# Designing a minibinder for a bacterial nucleotidyltransferase

The target is a nucleotidyltransferase family protein from Methylobacterium currus. Its site comprises a helix running from Ile70 to Ile86, a strand bearing Asp91, Gln93 and His95, and a loop around Pro109 and Asn110.

Target sequence: MRHEDDRGGAAAADEAETAAALAQFTSDARRHYGARLLDLYLFGSRARGDARPDSDADVAVILADGAWRIIDEARVLADLSYDRLIEDGLDIQAHPVSQSAWNDPALHPNPALVRAMRRDARLIEGARRRNFGSGPRRPWPRPGSCSRQAARTARSAAPTPPPSRPCG

Starting binder, 70 residues: MSESEEEKEERRRKDRERAKVMGPLVLFLLEMIKQEIKRGPGADPEKIKEELEIVGEYYEEMLQNKKEAQ

Backbone model:
Amino acid sequence: MRHEDDRGGAAAADEAETAAALAQFTSDARRHYGARLLDLYLFGSRARGDARPDSDADVAVILADGAWRIIDEARVLADLSYDRLIEDGLDIQAHPVSQSAWNDPALHPNPALVRAMRRDARLIEGARRRNFGSGPRRPWPRPGSCSRQAARTARSAAPTPPPSRPCG
Amino acid sequence: MSESEEEKEERRRKDRERAKVMGPLVLFLLEMIKQEIKRGPGADPEKIKEELEIVGEYYEEMLQNKKEAQ
């Protein structure tokens, strides 16, 4: 009998325990932020697959744009991570990032950090994915509220590049 | 009426783990403030002062947690 099988099983169990702790952290963050929470991404050594069992879990927490400050939300997220450290032994280092700064790192106080996050990013598949199928993502107005001729969207052959995303 | 030995050890454990959370938080926020200062003309001294005061409070909290964990 090969003892390597036990070693392989232990590594898979450690990954499962880490995934469960991250799912619980995600659930706690969703409870706090509600619709303002857009996504969570694992980054750093655990996302690259070169983490040790006792490595921190680096998490980017993507929040809808708004009148919030990184310093306030980082403290909230640290308090949530304390629960995971106490209950699951996982040290989560969570970093709030606005949606705009995630899409354009220059908008963040530390653009290099956001670029590093994006390079490694793995979507955390926890509780958010499990609740995915209940609601529409794009609450666009009803067709009747925008009465511009849909047939006018027929290709008027606009050779210039489309404008950037309009404000609003 | 005094804490049991189990209650004392649990409190020390919680303080130890809280210090582990507070340290990286302080370091992350200091780096953020450093980058804000480096922005040049956009730096707001009153905002920076407020942020440093908050980080100092978190740092003192971490030191207290470490002290209570011994």

The binder's first helix spans the site, while its second meets target Arg69, Ile71 and Arg75. All structures and changes in binding here come from computation, and none has been checked by experiment. Each design makes substitutions in the current lead, the best binder so far. Residues belong to the binder unless marked as the target's.

## Design 1

How do alanine, arginine, methionine and glutamate in place of Lys14, Pro24, Phe28 and Val55, respectively, alter the interaction? It is predicted to weaken greatly. The first three originally rest against target Ile86, Gln93 and His95, among others. The variant cannot be placed reliably, so the cause remains open.

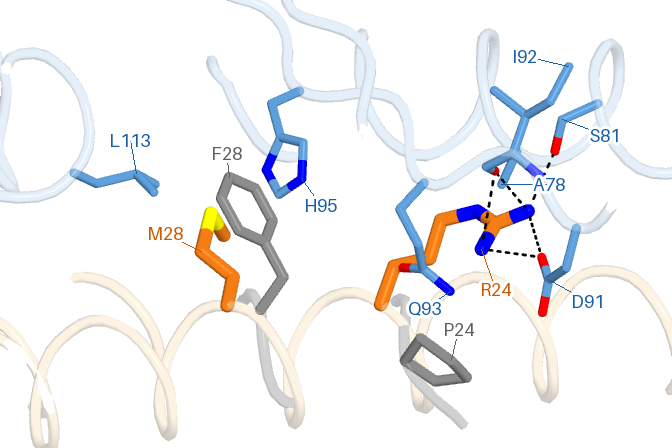
Methionine and arginine replace Phe28 and Pro24 near target Gln93 and His95, with old side chains gray, new ones orange and target residues blue. These views use one predicted model apiece and draw its polar contacts as dashes; only those that persist from model to model count as bonds in the text.

## Design 2

Are phenylalanine, methionine, lysine and glutamate in place of Met32, Gln35, Glu36 and Pro45 bad news? Yes, predicted binding falls sharply. Met32 and Gln35 originally meet target Pro109 and Asn110. That fit may be disturbed, but no dependable complex emerges.

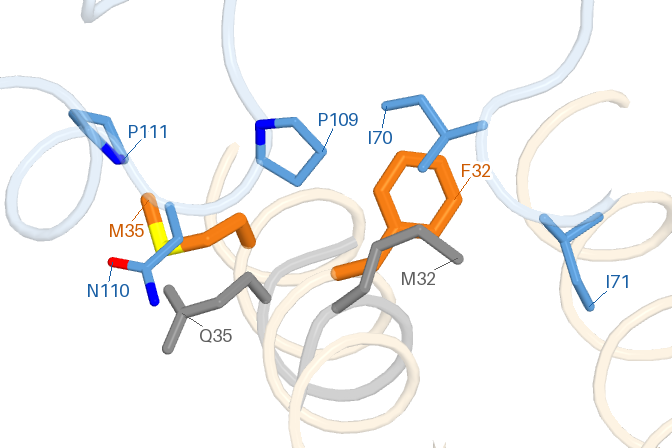
Phenylalanine and methionine replace Met32 and Gln35 near target Ile70, Pro109 and Asn110.

## Design 3

Would leucine in place of Glu17 be worth keeping? Yes, predicted binding improves, and this becomes the current lead. Both side chains lie against target Leu85 and Ile86, nonpolar neighbours that probably suit leucine better than a carboxylate. Nearby on the first helix, Lys14 gains a backbone hydrogen bond to target Tyr82, and Lys20 a salt bridge with target Asp91.

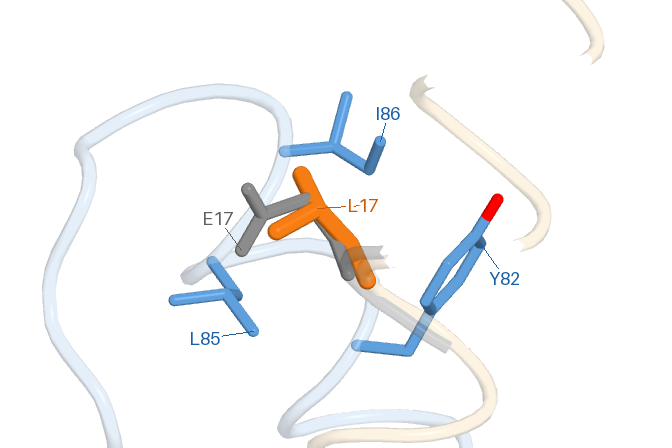
Leucine replaces Glu17 beside target Tyr82, Leu85 and Ile86.

## Design 4

How should tyrosine in place of Phe28 rank against the current lead? Below it in predicted binding. Phenylalanine sits against target Ile70, Ala74 and His95, whereas tyrosine meets target Asn110 with the binder differently placed. In this sequence, the added hydroxyl may favor another arrangement.

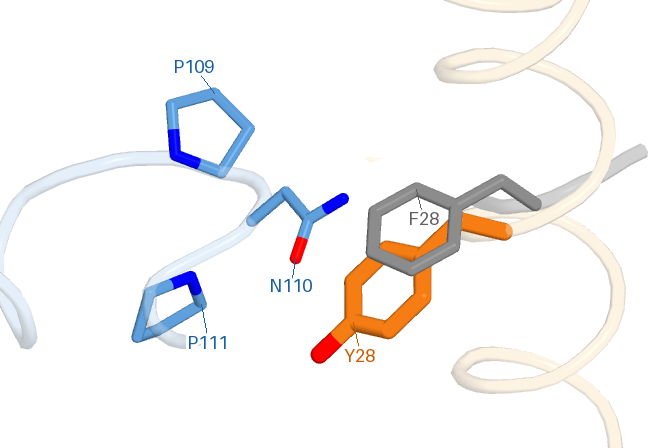
Tyrosine replaces Phe28 near target Pro109 and Asn110, with the old binder overlaid on the new pose.

## Design 5

Is methionine in place of Leu29 harmful or helpful? Harmful, by prediction. Either residue contacts target Ile71, although Glu36 loses touch with target Pro109. The local contacts offer no clear explanation.

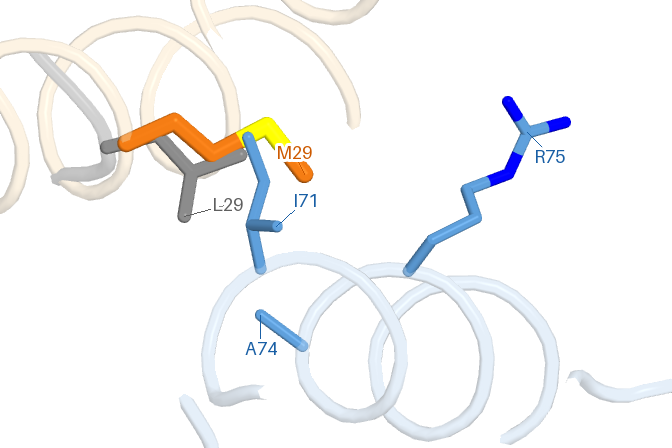
Methionine replaces Leu29 near target Ile71, Ala74 and Arg75.

## Design 6

What do lysines in place of Leu17 and Arg18, with asparagine and isoleucine in place of Gln35 and Glu36, do to the interaction? They greatly diminish its predicted strength. The binder sits differently, and the lysines abandon target Tyr82, Leu85 and Ile86. Returning a charge to position 17 plausibly contributes.

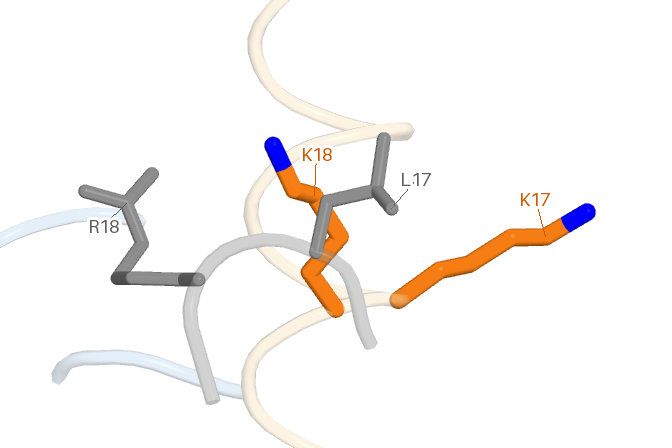
Lysines replace Leu17 and Arg18, with the old binder overlaid on the new pose.

## Design 7

Do histidines in place of Pro24 and Phe28, with tyrosine and methionine in place of Ile54 and Tyr58, spell trouble? No, predicted binding is about the same, and the current lead stays. His24 adds a hydrogen bond to target Gln93, and Tyr54 still meets target Ile71. However, His28 retains only target His95, and Met58 merely grazes target Arg75. Gains and losses may cancel.

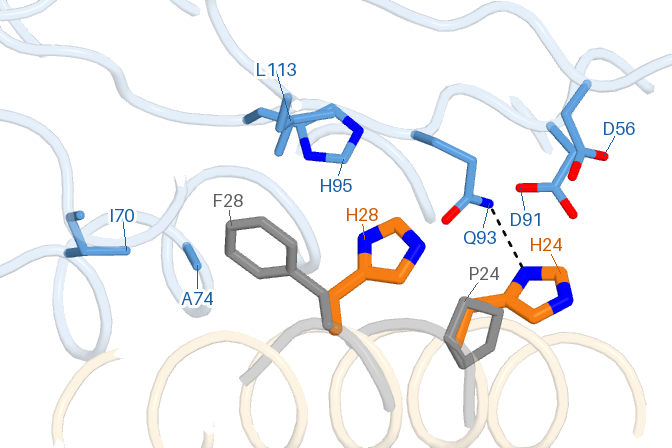
Histidines replace Pro24 and Phe28 near target Gln93 and His95.

## Design 8

Should we keep tyrosine, histidine, arginine and asparagine in place of Arg13, Glu31, Glu51 and Glu61? No, computed binding declines steeply, and the binder's placement is uncertain. Removing Glu61, the salt-bridge partner of target Arg75, while adding positive charge to the second helix may be costly.

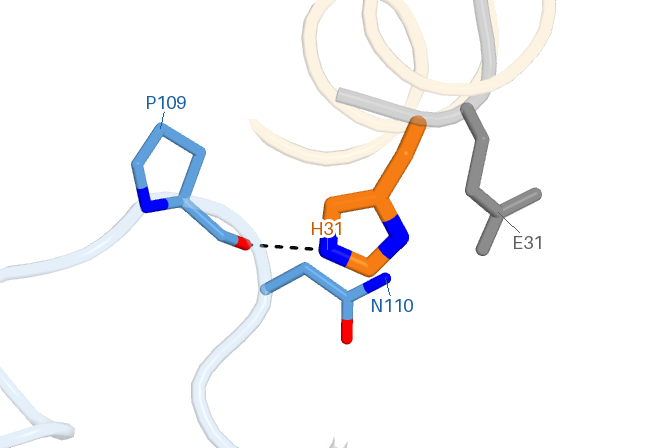
Histidine replaces Glu31 near target Pro109 and Asn110.

## Design 9

Where does methionine in place of Gln35 rank? Roughly level in predicted binding, so the current lead stands. Both residues lean on target Asn110, suggesting that glutamine's amide is dispensable.

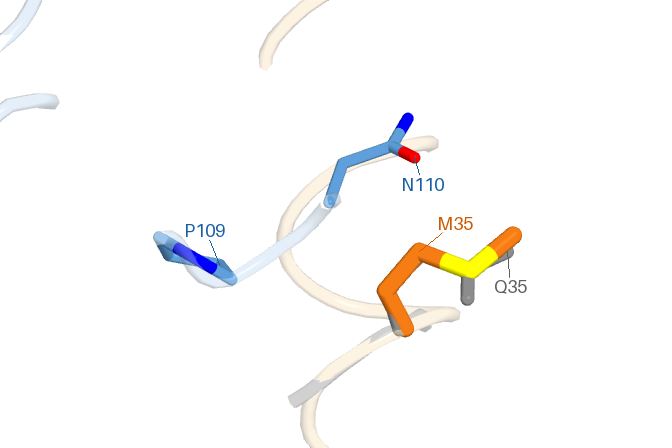
Methionine replaces Gln35 beside target Pro109 and Asn110.

## Design 10

Do methionines in place of Arg13 and Lys14, with glutamine and histidine in place of Leu25 and Phe28, help or harm? They do severe predicted harm, leaving no trustworthy arrangement. Leu25 and Phe28 normally cover target Ala74, whose methyl group offers polar replacements little, though no substitution is isolated here.

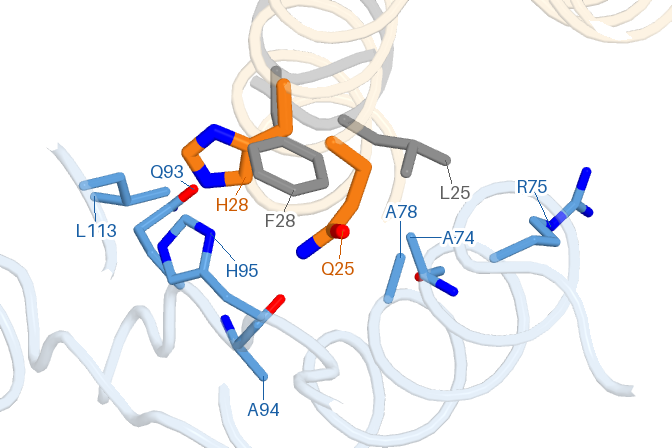
Glutamine and histidine replace Leu25 and Phe28 near target Ala74 and His95, with the variant overlaid on the earlier pose.

## Design 11

How do leucine, serine, tyrosine and tryptophan in place of Met22, Pro24, Phe28 and Tyr58 alter the interaction? It is predicted to strengthen, and all four join the current lead. Trp58 keeps tyrosine's contact with target Arg75 and adds target Ile71. Leu22 and Ser24 only brush the target, while Tyr28 rests against target Ala74 and His95.

The broader tryptophan ring may help, but we cannot assign it the credit. Notice that Tyr28 was unfavorable alone, so a substitution's company matters.

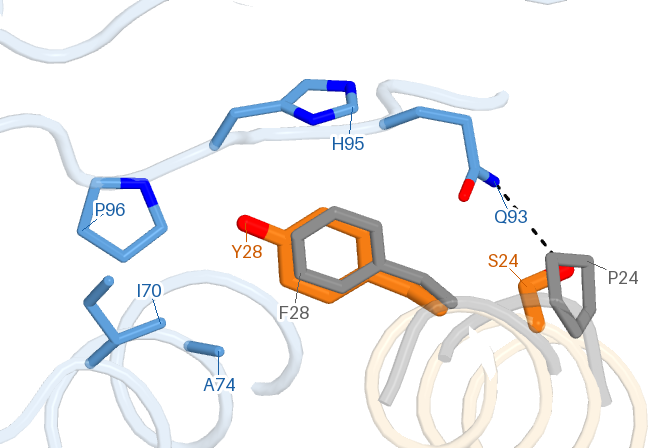
Serine and tyrosine replace Pro24 and Phe28 near target Gln93 and His95, with the old binder overlaid on the new pose.

## Design 12

Are tyrosine, arginine, alanine and methionine in place of Leu25, Tyr28, Glu31 and Arg39 bad news? Yes, predicted binding is far poorer, with no convincing fit. Tyrosine may crowd Leu25's seat at target Ala74 and Ala78. Methionine cannot reproduce Arg39's hydrogen bonds to the backbone of target Ala106 and His108.

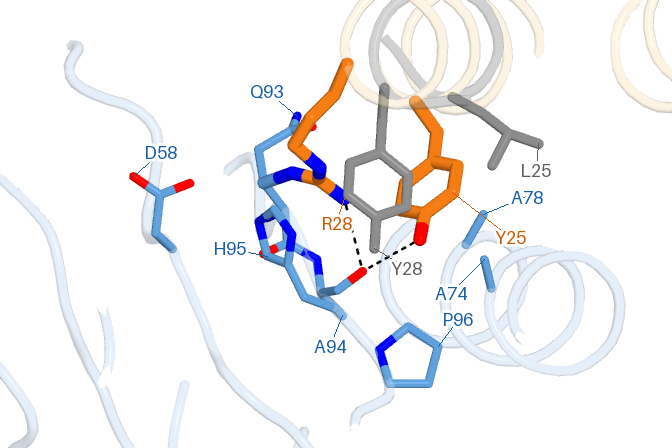
Tyrosine and arginine replace Leu25 and Tyr28 near target Ala74, Ala78 and His95.

## Design 13

Would lysine, methionine, alanine and glutamate in place of Arg18, Leu22, Gln35 and Ile54 be worth adopting? No, predicted binding declines. Lys18 and Glu54 gain salt bridges to target Asp79 and Arg69, but Glu50 loses its own to that arginine. Glu54 also brings negative charge beside target Ile71 and Asp72, perhaps outweighing the gains.

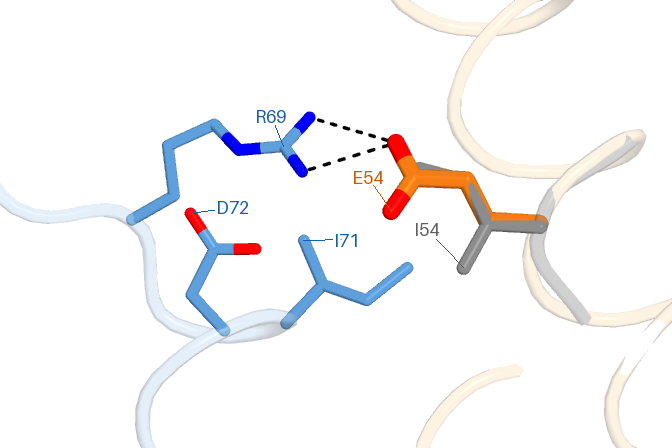
Glutamate replaces Ile54 near target Arg69, Ile71 and Asp72.

## Design 14

How do methionine, phenylalanine, glutamate and isoleucine in place of Leu17, Val21, Ile54 and Trp58 rank? Far below the current lead, by prediction. The binder shifts, position 17 loses target Ile86, and positions 54 and 58 scarcely reach the target. Looser packing by both helices is a plausible cause.

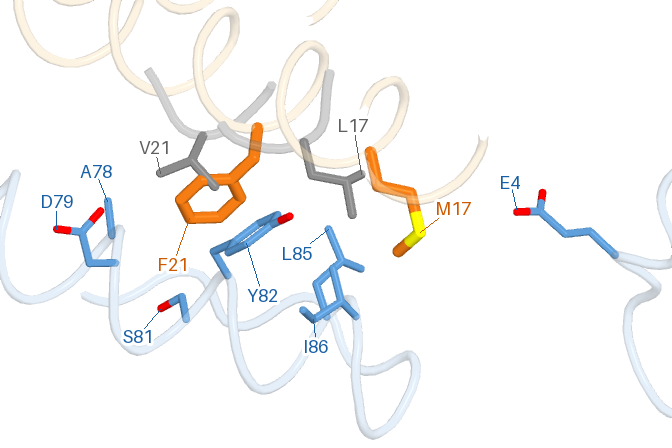
Methionine and phenylalanine replace Leu17 and Val21 near target Ala78, Tyr82 and Leu85.

## Design 15

Are tyrosine, histidine, leucine and histidine in place of Lys20, Ser24, Tyr28 and Glu31 helpful or harmful? Very harmful to modelled binding. Tyr20 trades a salt bridge with target Asp91 for hydrogen bonds and broad packing. Yet the binder slides, Leu28 misses target His95, and Arg13 and Lys14 lose their hydrogen bonds. Local gains apparently cannot compensate.

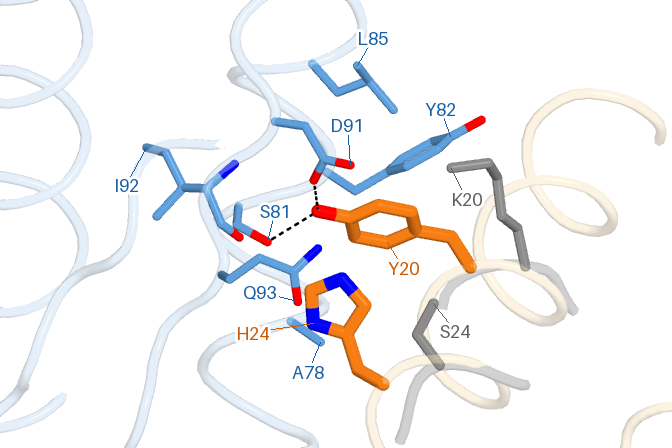
Tyrosine and histidine replace Lys20 and Ser24 near target Ser81, Asp91 and Gln93, with the old binder overlaid on the new pose.

## Design 16

How does valine in place of Met32 affect the interaction? Its predicted strength hardly changes, and Met32 stays. The shorter valine keeps target Pro109 but loses target Ile70, suggesting that this second contact adds little.

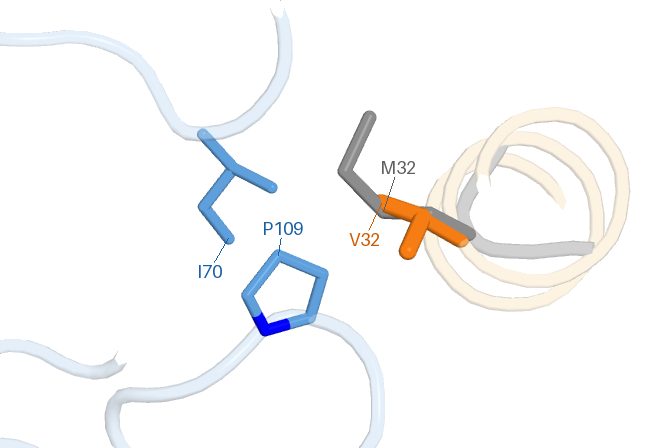
Valine replaces Met32 near target Ile70 and Pro109.

## Design 17

Is lysine in place of Glu51 bad news? Yes, binding is expected to weaken. Both touch target Ile71, but Arg39 loses its hydrogen bond to target Ala106. Positive charge may also be unwelcome on a helix facing target Arg69 and Arg75.

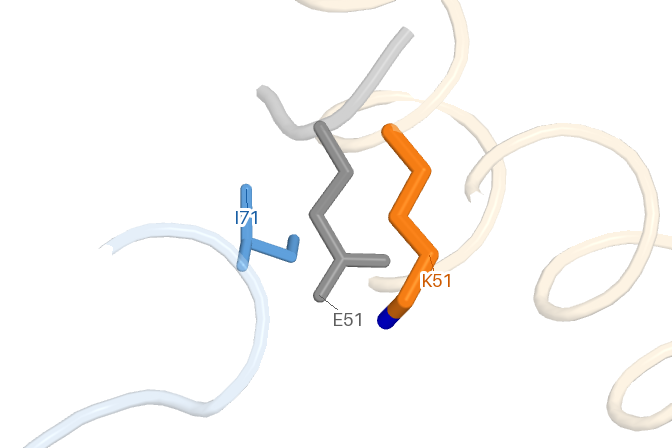
Lysine replaces Glu51 beside target Ile71.

## Design 18

Are glutamate, histidine, aspartate and lysine in place of Leu17, Leu25, Glu31 and Ile54 worth keeping? No, predicted binding drops greatly, and the complex is poorly defined. This reverses the favorable substitution at 17 and removes nonpolar partners of target Ala74, Ala78 and Ile71, probably compounding the loss.

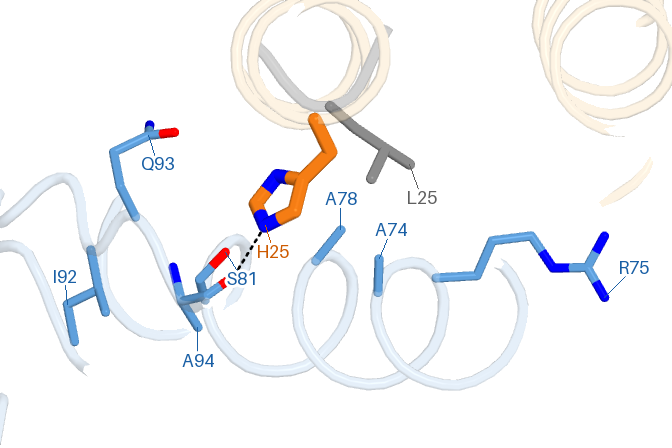
Histidine replaces Leu25 near target Ala74, Arg75 and Ala78.

## Design 19

Where do isoleucine, lysine, glycine and phenylalanine in place of Lys14, Arg18, Glu50 and Glu51 rank? Far below the current lead in predicted binding. Gly50 loses the salt bridge to target Arg69, Phe51 leaves target Ile71, and Arg39 loses its hydrogen bonds. Glycine may also loosen the second helix.

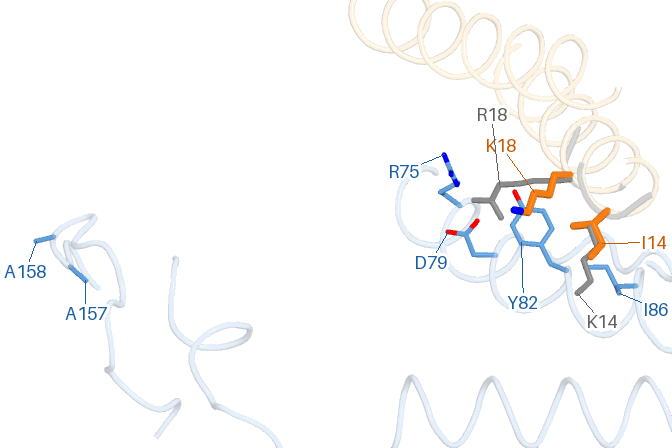
Isoleucine and lysine replace Lys14 and Arg18 near target Tyr82 and Ile86.

## What does this target want from a binder?

The best overall is design 11, with a confidently modelled interface and better predicted binding than the start. It carries Leu17, Leu22, Ser24, Tyr28 and Trp58.

Final sequence: MSESEEEKEERRRKDRLRAKVLGSLVLYLLEMIKQEIKRGPGADPEKIKEELEIVGEWYEEMLQNKKEAQ

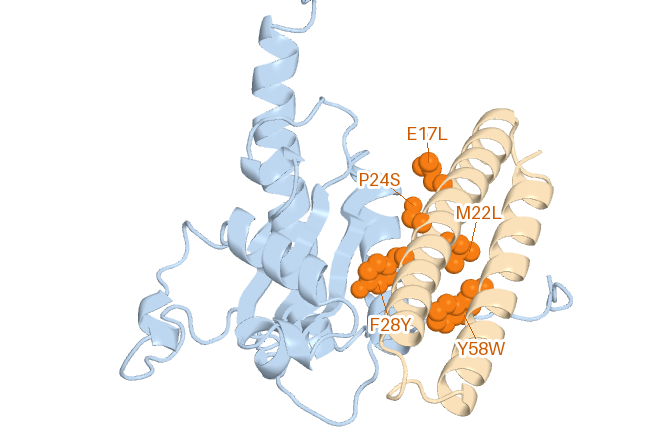
The final complex shows the target in pale blue, the binder in pale orange and the substituted side chains as orange spheres.

The predictions favor a nonpolar stripe along the first helix. Leu17 against target Leu85 and Ile86 is the only gain shown in isolation. Val21, Leu25 and Leu29 continue the stripe, and an aromatic ring at 28 meets target His95. On the second helix, they favor hydrophobic bulk at 54 and 58, against target Ile71 and Arg75.

Around this core, the preferred design pairs Lys20 with target Asp91, Glu50 and Glu61 with target arginines, and Arg39 with the target's loop backbone, though support for these comes from combined substitutions. Positions 32 and 35 tolerate valine and methionine, respectively.

The predictions discourage methionine at 29 and lysine at 51. Less directly, they argue against charge at 17 or 54, polar or bulky residues at 25, and stripping the second helix of its acidic side chains.